# Antibody variants against a DUF4222 domain-containing protein

The surface this antibody covers centers on an exposed loop, where a hydrophobic run of valine, proline and leucine leads into a stretch rich in arginine. Neighboring strands and helices add lysines and other polar side chains. The target is a DUF4222 domain-containing protein from Enterobacteriaceae, and the binder is an antibody Fv, made of heavy chain (HC) and light chain (LC) variable domains.

Target sequence: MINVTGCQIHDGGTRRVWFFNDNSQVVELMNVPLRQRLKFYNASNNTIRTKDVQAEMKRAIERFKKLRGIK

Starting design: VH: QITLKESGPTLVKPTQTLTLTCTVSGFSLTSSEIHWIRQPPGKALEWLGVIWYNDNKYYNAAFMSRLTITKDNSKNQVVLTMNNMDPVDTATYYCARSQRDVSAFAYWGQGTLVTVSS VL: DIQMTQSPSSLSASVGDRVTITCKASQDIDQFLAWYQQKPGKAPKLLIYDADDRFTGVPDRFSGSGYGTDFTFTISSLQPEDIATYFCQQSENDPLTFGQGTKLEIK

In silico complex, binder last:
């Protein structure tokens, strides 16, 4: 099961990186006109294009946010 | 039911300031982003700018010097102000809502045609 | 600014035909492309977002594909009510930009 292990905030709050237990990452860009643009990367830093995997990663982020009271 | 509606003058003289109001219903401006987009007759859509739930604003650089977007959360209104109007600014003006899980404009107002003419 | 180039600019097809429209971005936009339908005098209607995700309530004859710079929009079996202009739009970078549109007519 894929789970978030942490996150870091970068570039003055305009970029947030979500780390997962399998060493994959989600980069959230927050300085674009559309909120929460997400880019998905595997452990080898290659783009994850599989929509089912992307959806699972989003769900893991939302679980982590809810548990930690993060917005 | 989510709705957006543009209102304001339909005829503006060159050099005057355009003020358009987008009145929203069915959702809160405290959790939403509202964009302004225009379409000159027979031409492609042009994105003008956005105001976020937290009042952050992003403007298209081509219009930034004469464009202001503001809002009043309690009145469910987003206001576009565009200074120094010119006949080339004749277009249908839309307000639209983007949504967190949809990287696109799922909800649009009906649009209002603004004609800039002497 | 990211330029969006659509092909063709117009096309004419018969009911039941498979229709394909392409959109090319001037630089890599990942999956951040949407397709809209616009009928005369009406606001655009969202059909496809994130290159291939169908928006709620959109018939399954409408589909999208592509990644990076080259994107395709398909109507699998053209219906009379599909007469409209179709636009792509990128959301990778500001300013958000739209294709010039493809006018679709029924023969």

All structures and outcomes described here come from computational prediction, and none from experiment. Numbering runs sequentially along each chain and follows no antibody scheme. Binder residues carry HC or LC, and residues without a prefix belong to the target.

In the starting design, both chains surround target Pro33. The HC also engages Arg35, while the LC meets Leu34, Arg37, Lys39 and Lys51. Each step makes one change to the parent, meaning the best design so far.

## Step 1: LC Asn93Ser

When LC Asn93Ser is introduced into the parent, predicted binding is essentially unchanged. The asparagine, in CDR-L3, only grazes target Arg37, and serine does the same. Exchanging small polar side chains at such a marginal contact seems to matter little, and the parent stays.

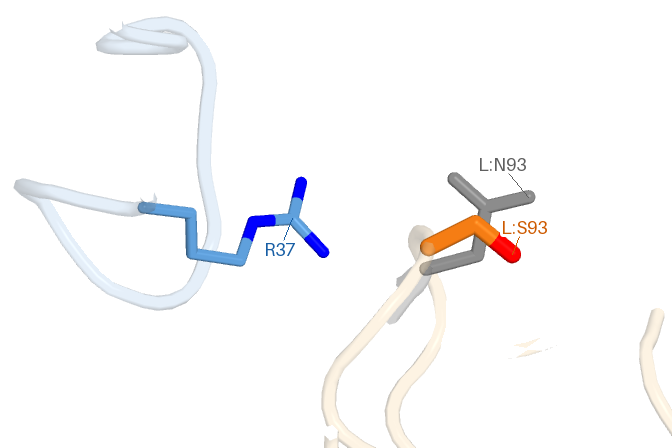
LC Asn93Ser beside target Arg37, with the old side chain in gray, the new one in orange and the target in blue. Only one of the repeated predictions is pictured each time, with dashes for its possible hydrogen bonds; the text goes by what most predictions agree on, which may be fewer bonds.

## Step 2: HC Trp52Glu

The predicted effect of HC Trp52Glu on binding is strongly detrimental. In CDR-H2, the tryptophan hydrogen-bonds to the backbone of Pro33 and lies against Arg35. The variant cannot be placed reliably on the target, so its contacts are unknown. Glutamate might seem a good partner for arginine, but it lacks both the broad ring and its hydrogen-bond donor, a likely reason for the loss. Tryptophan stays.

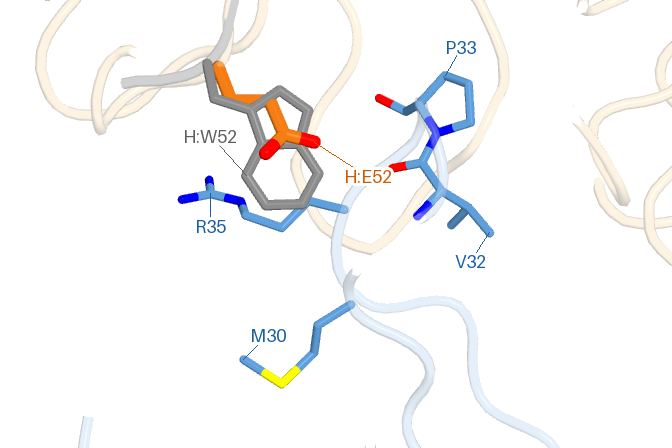
HC Trp52Glu laid onto the parent's pose, with target Met30, Val32, Pro33 and Arg35.

## Step 3: LC Glu92Asp

The LC Glu92Asp variant is expected to bind about as well as the parent. This CDR-L3 glutamate forms a salt bridge with Lys39 and hydrogen-bonds through its backbone to Arg37. The shorter aspartate keeps both interactions and adds a salt bridge with Arg37. The extra pairing brings no evident benefit, and the change is not kept.

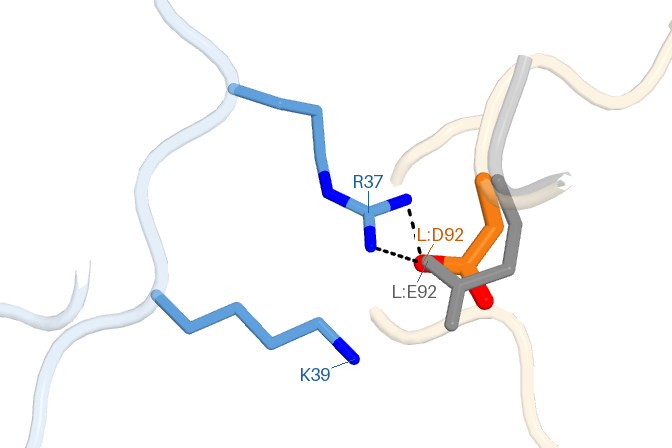
LC Glu92Asp with target Arg37 and Lys39.

## Step 4: LC Glu92Gln

LC Glu92Gln, applied to the parent, yields a binder predicted to be about equivalent. Uncharged glutamine gives up the Lys39 salt bridge and the hydrogen bond to Arg37, and only brushes Val32 and Lys39. Together with the aspartate result, this suggests that charge pairing here contributes little, perhaps because water competes for these groups. The parent is unchanged.

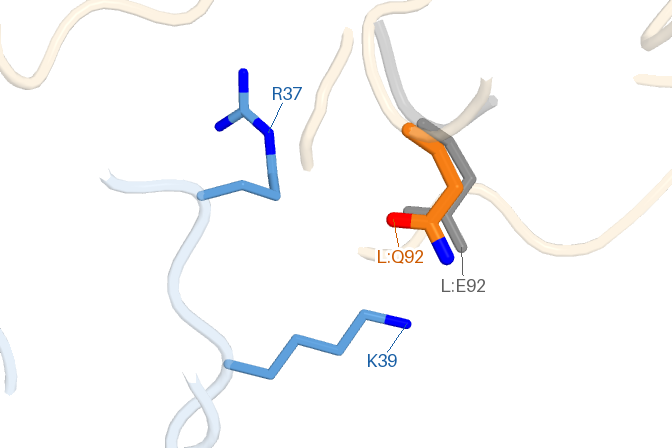
LC Glu92Gln with target Arg37 and Lys39.

## Step 5: HC Gln99Ser

HC Gln99Ser is predicted to be strongly favorable for binding. The glutamine, in CDR-H3, has no persistent contact with the target, and serine only just reaches Arg35. The larger differences lie elsewhere: HC Ser103 gains a hydrogen bond to the Arg35 backbone, HC Tyr58 meets Pro33, and LC Asp30 meets Lys39, although HC Arg100 loses its hydrogen bond to Gln36. Serine probably acts indirectly, letting CDR-H3 settle differently against the target. This variant becomes the parent.

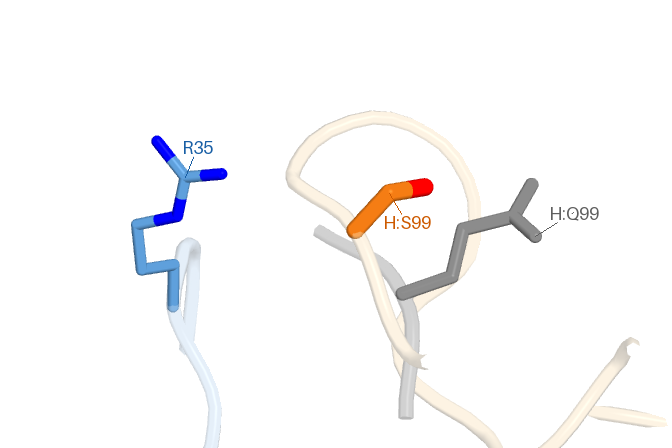
HC Gln99Ser with target Arg35.

## Step 6: HC Arg100Glu

When HC Arg100Glu is introduced into this parent, predicted binding is greatly weakened. The CDR-H3 arginine rests against Gln36 and forms a salt bridge with Glu62, whereas glutamate makes only faint contact with Gln36. LC Glu92 gains a backbone hydrogen bond to Arg37, but HC Glu33 loses its salt bridge and packing with Arg35, and HC Tyr53 also loses its contact there. In this setting, the cost may come from the disturbed Arg35 site as well as the charge reversal itself. The change is set aside.

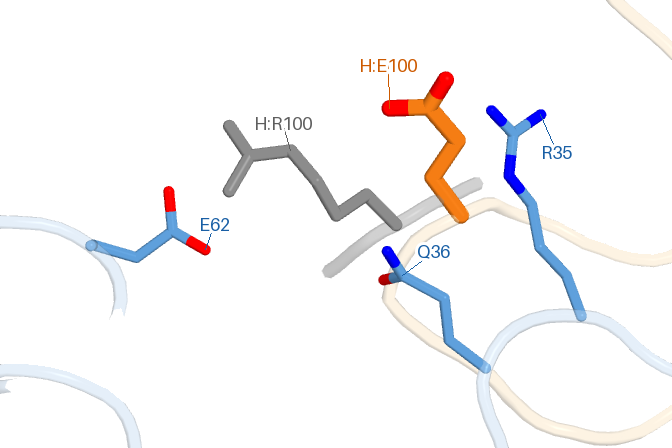
HC Arg100Glu with target Arg35, Gln36 and Glu62.

## Step 7: HC Ser103Gln

The computed effect of HC Ser103Gln on binding is detrimental. This CDR-H3 serine hydrogen-bonds to Arg37 and to the backbone of Arg35. Glutamine keeps the Arg37 bond and lies against Leu34 and Gln36, but its backbone partner shifts to Gln36, and HC Tyr58 loses contact with Pro33. The longer side chain appears to overshoot the spot that serine reaches, and serine is retained.

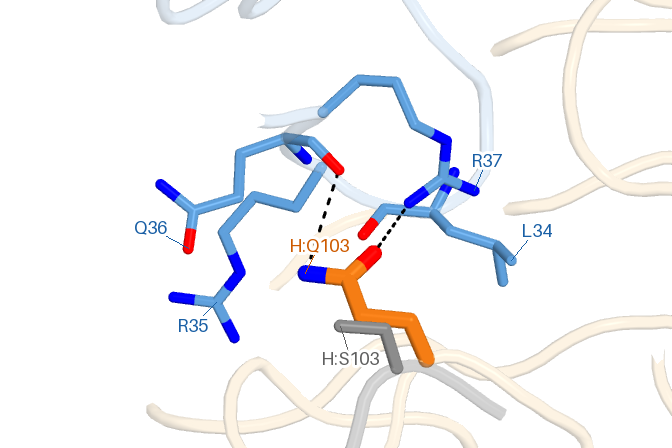
HC Ser103Gln with target Leu34, Arg35, Gln36 and Arg37.

## Step 8: HC Ala106Asp

The HC Ala106Asp variant is expected to bind more tightly than the parent. Neither residue at this CDR-H3 position makes a lasting contact with the target, so the contacts do not explain the gain. Aspartate might influence the shape of the loop or complement the target's positive charge from a distance. The change is carried forward alongside HC Gln99Ser.

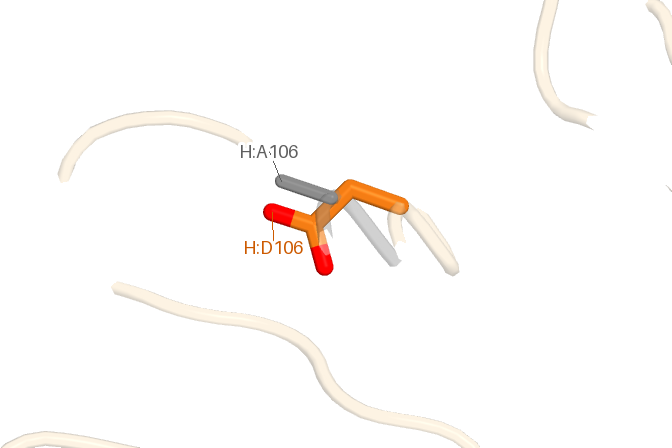
HC Ala106Asp, with no target residue near enough to be drawn.

## Step 9: HC Ser99Ala

HC Ser99Ala, applied to the new parent, yields a much looser binder in the prediction. Both side chains merely skim Arg35. Elsewhere, HC Ser103 leaves Leu34 and LC Asp50 loses a salt bridge with Arg37, while HC Arg100 gains contact with Arg35 and LC Ser91 gains a backbone hydrogen bond to Arg37. Small size alone is evidently not enough, and the hydroxyl may help organize CDR-H3. Serine stays.

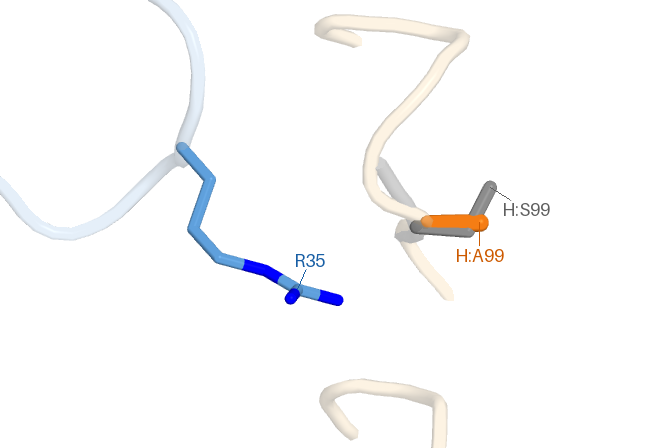
HC Ser99Ala with target Arg35.

## Step 10: LC Leu96Val

LC Leu96Val is predicted to be strongly unfavorable for binding. Leucine and valine both touch Pro33 from CDR-L3, but the surroundings of Leu34 change: it loses HC Ser103 and meets HC Ser98 and HC Phe105. The shorter, beta-branched valine plausibly fills the space around this hydrophobic pair less well. The parent keeps leucine.

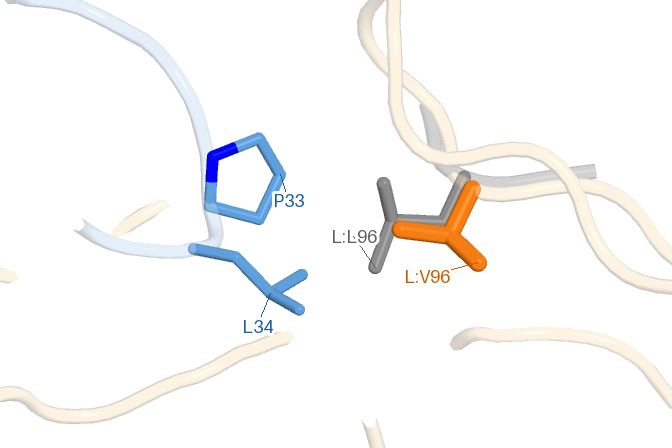
LC Leu96Val with target Pro33 and Leu34.

## Step 11: HC Val50Tyr

When HC Val50Tyr is introduced, modelled binding is greatly weakened. The CDR-H2 valine sits against Pro33. Tyrosine keeps that contact and adds a hydrogen bond to the Val32 backbone, and HC His35 and LC Ser91 also gain contacts. However, HC Trp52 loses its hydrogen bond and packing with Pro33, and HC Tyr53 comes away from Arg35. The bulky ring seems to crowd out more valuable interactions, and valine is kept.

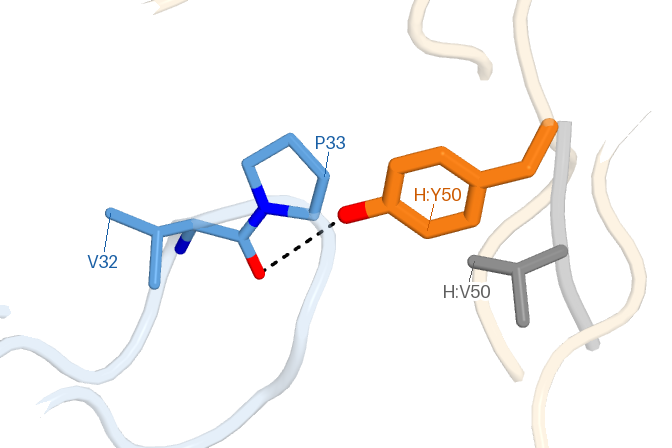
HC Val50Tyr with target Val32 and Pro33.

## Step 12: HC Ser99Thr

The predicted effect of HC Ser99Thr on binding is neutral. Threonine, like serine, makes only glancing contact with Arg35. Since alanine and glutamine both fare much worse than serine, the useful feature appears to be a hydroxyl on a short side chain. The parent retains serine.

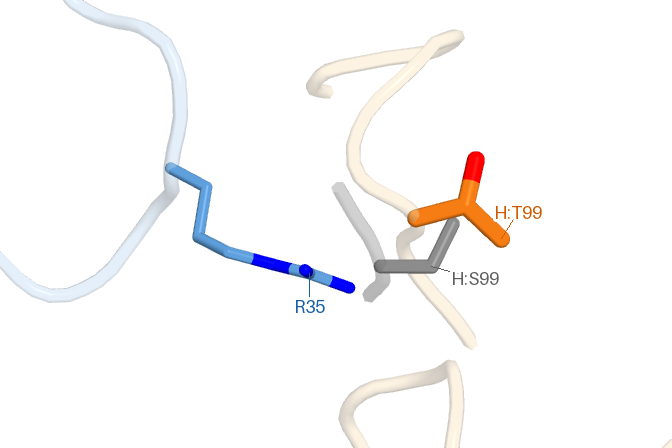
HC Ser99Thr with target Arg35.

## Step 13: HC Ser103Tyr

The HC Ser103Tyr variant is expected to bind far less tightly than the parent. Serine here touches Leu34 and hydrogen-bonds to Arg37 and the Arg35 backbone. Tyrosine trades these for packing against Gln36 and Arg37 and a bond to the Gln36 backbone. LC Asp30 also loses Lys39, and LC Phe32 loses Leu38, suggesting that the ring shifts this stretch of the target against the LC. The change is dropped.

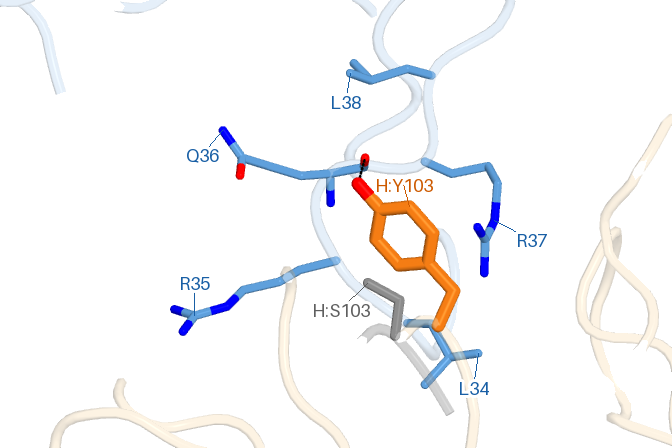
HC Ser103Tyr with target Leu34 through Leu38.

## Step 14: HC Trp52Tyr

HC Trp52Tyr, applied to the parent, yields a binder predicted to be much looser. Tryptophan spans Pro33, Leu34 and Arg35. Tyrosine preserves the bond to the Pro33 backbone and adds one to that of Val32, but its packing moves from Leu34 to Val32. HC Tyr58 loses Pro33, and HC Ser103 loses Leu34 and Arg37, although LC Ser91 and LC Glu92 gain backbone bonds to Arg37. The site apparently needs the particular shape of tryptophan, which stays.

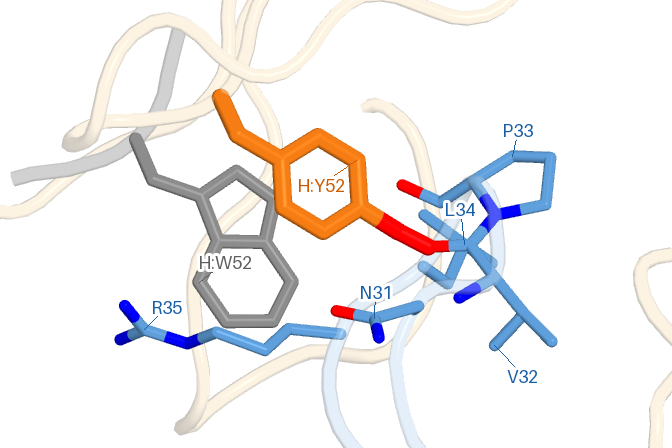
HC Trp52Tyr with target Asn31 through Arg35.

## Step 15: HC Tyr58Leu

HC Tyr58Leu is computed to be strongly unfavorable for binding. This CDR-H2 tyrosine lies along Asn31, Val32 and Pro33, and leucine no longer reaches Asn31. HC Trp52 picks up Asn31 but loses its packing against Pro33 and Arg35, while HC His35 gains Pro33 and HC Ser103 loses Leu34. The flat ring may both cover the target loop and hold the tryptophan in place. Tyrosine is retained.

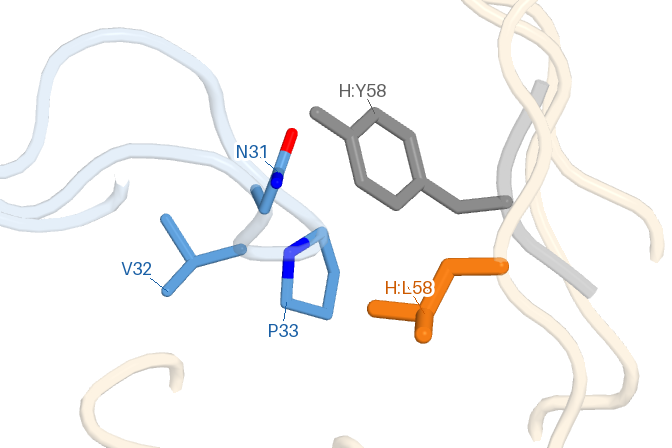
HC Tyr58Leu with target Asn31, Val32 and Pro33.

## Step 16: HC Ser103Asp

When HC Ser103Asp is introduced, predicted binding falls sharply. Aspartate still touches Leu34 and forms a salt bridge with Arg37, but the hydrogen bond to the Arg35 backbone disappears. LC Asp50 loses its own bridge to Arg37, and LC Phe32 loses Leu38. Glutamine, tyrosine and aspartate all forfeit the Arg35 backbone bond, which makes it a likely reason that serine is preferred. The parent stands.

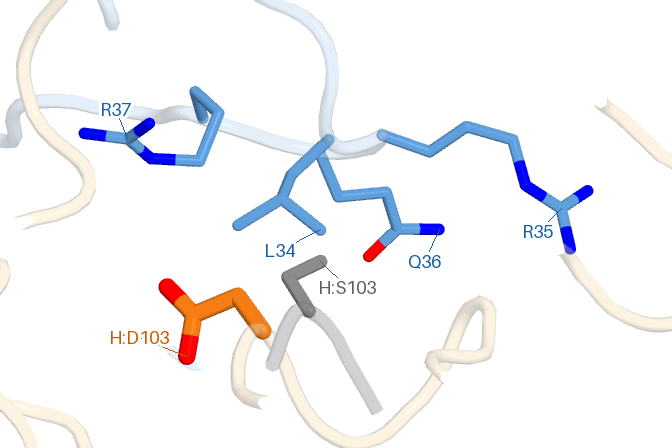
HC Ser103Asp with target Leu34, Arg35, Gln36 and Arg37.

## Step 17: HC Glu33Trp

The modelled effect of HC Glu33Trp on binding is severely detrimental. This CDR-H1 glutamate lies against Arg35 and forms a salt bridge with it. No dependable bound structure emerges for the variant, so any explanation is tentative, but tryptophan removes the countercharge and adds bulk where the arginine sits. Glutamate stays.

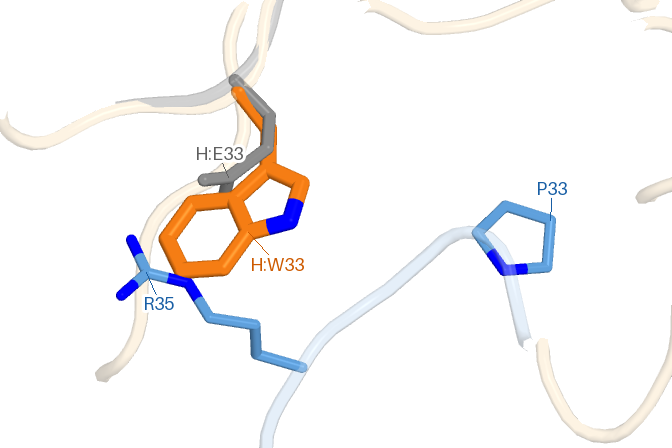
HC Glu33Trp laid onto the parent's pose, with target Pro33 and Arg35.

## Step 18: HC Arg100Glu

The HC Arg100Glu variant is expected to bind more tightly than the current parent. Glutamate keeps arginine's packing against Gln36 and adds a hydrogen bond to it, although the salt bridge with Glu62 gives way to a close approach of like charges. HC Tyr58 gains a hydrogen bond to the Met30 backbone, and the change is kept.

The same change fares far worse in step 6, and the two parents differ only by HC Ala106Asp. This time the HC Glu33 salt bridge and HC Tyr53 packing with Arg35 survive. HC Asp106 may favor a loop shape that accommodates glutamate, though the contacts do not show how.

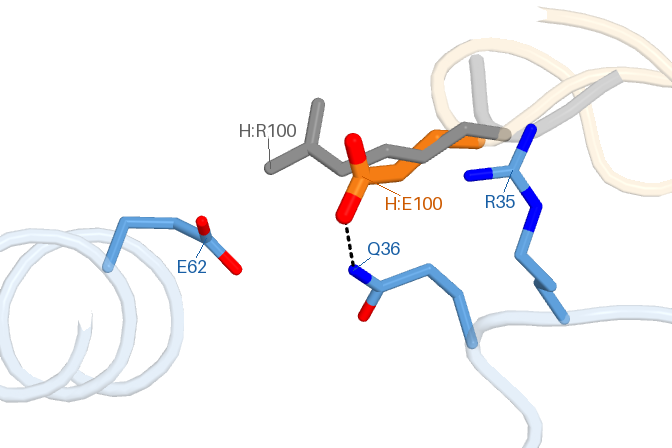
HC Arg100Glu with target Arg35, Gln36 and Glu62.

## The design with HC Gln99Ser, HC Arg100Glu and HC Ala106Asp

The highest-ranked design carries these three CDR-H3 changes and an unaltered LC. It is predicted to bind far better than the starting design, and its interface is modelled with confidence.

Final design: VH: QITLKESGPTLVKPTQTLTLTCTVSGFSLTSSEIHWIRQPPGKALEWLGVIWYNDNKYYNAAFMSRLTITKDNSKNQVVLTMNNMDPVDTATYYCARSSEDVSAFDYWGQGTLVTVSS VL: DIQMTQSPSSLSASVGDRVTITCKASQDIDQFLAWYQQKPGKAPKLLIYDADDRFTGVPDRFSGSGYGTDFTFTISSLQPEDIATYFCQQSENDPLTFGQGTKLEIK

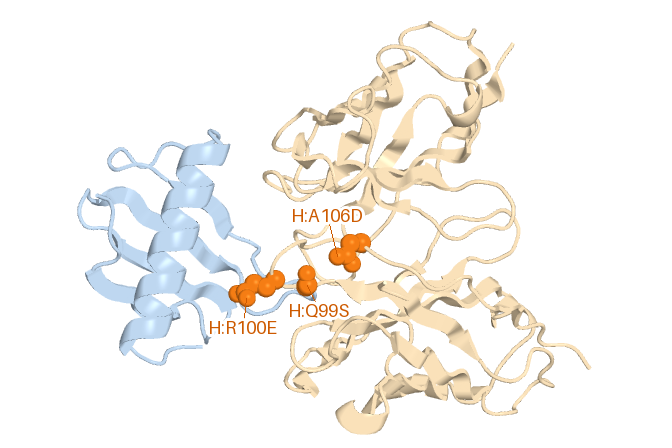
The whole final complex, with the target in pale blue, the binder in pale orange and the side chains that differ from the start as orange spheres.

## What this target wants from a binder

The predictions favor a closely fitted hydrophobic and aromatic surface around target Pro33 and Leu34, built from HC Trp52, HC Tyr58, compact HC Val50 and LC Leu96. For target Arg35, they favor the acidic HC Glu33, with HC Trp52 and HC Tyr53 alongside. LC Asp50, LC Asp52 and LC Asp53 pair with Arg37 or Lys51, but their importance is untested.

In CDR-H3, the predictions favor serine at HC 103 to meet the Arg35 backbone, serine or threonine at HC 99, and aspartate at HC 106. Glutamate at HC 100 is favored only in the parent that has HC Asp106. LC 92 and LC 93 tolerate the conservative changes tried.

The changes to avoid, by these predictions, are added bulk at HC 50 or HC 103, an acid at HC 103, smaller side chains at HC 52, HC 58 or LC 96, loss of the hydroxyl at HC 99, and a large aromatic in place of HC Glu33. A new hydrogen bond or salt bridge is unlikely to help if it unsettles the existing fit from target Pro33 to Arg37.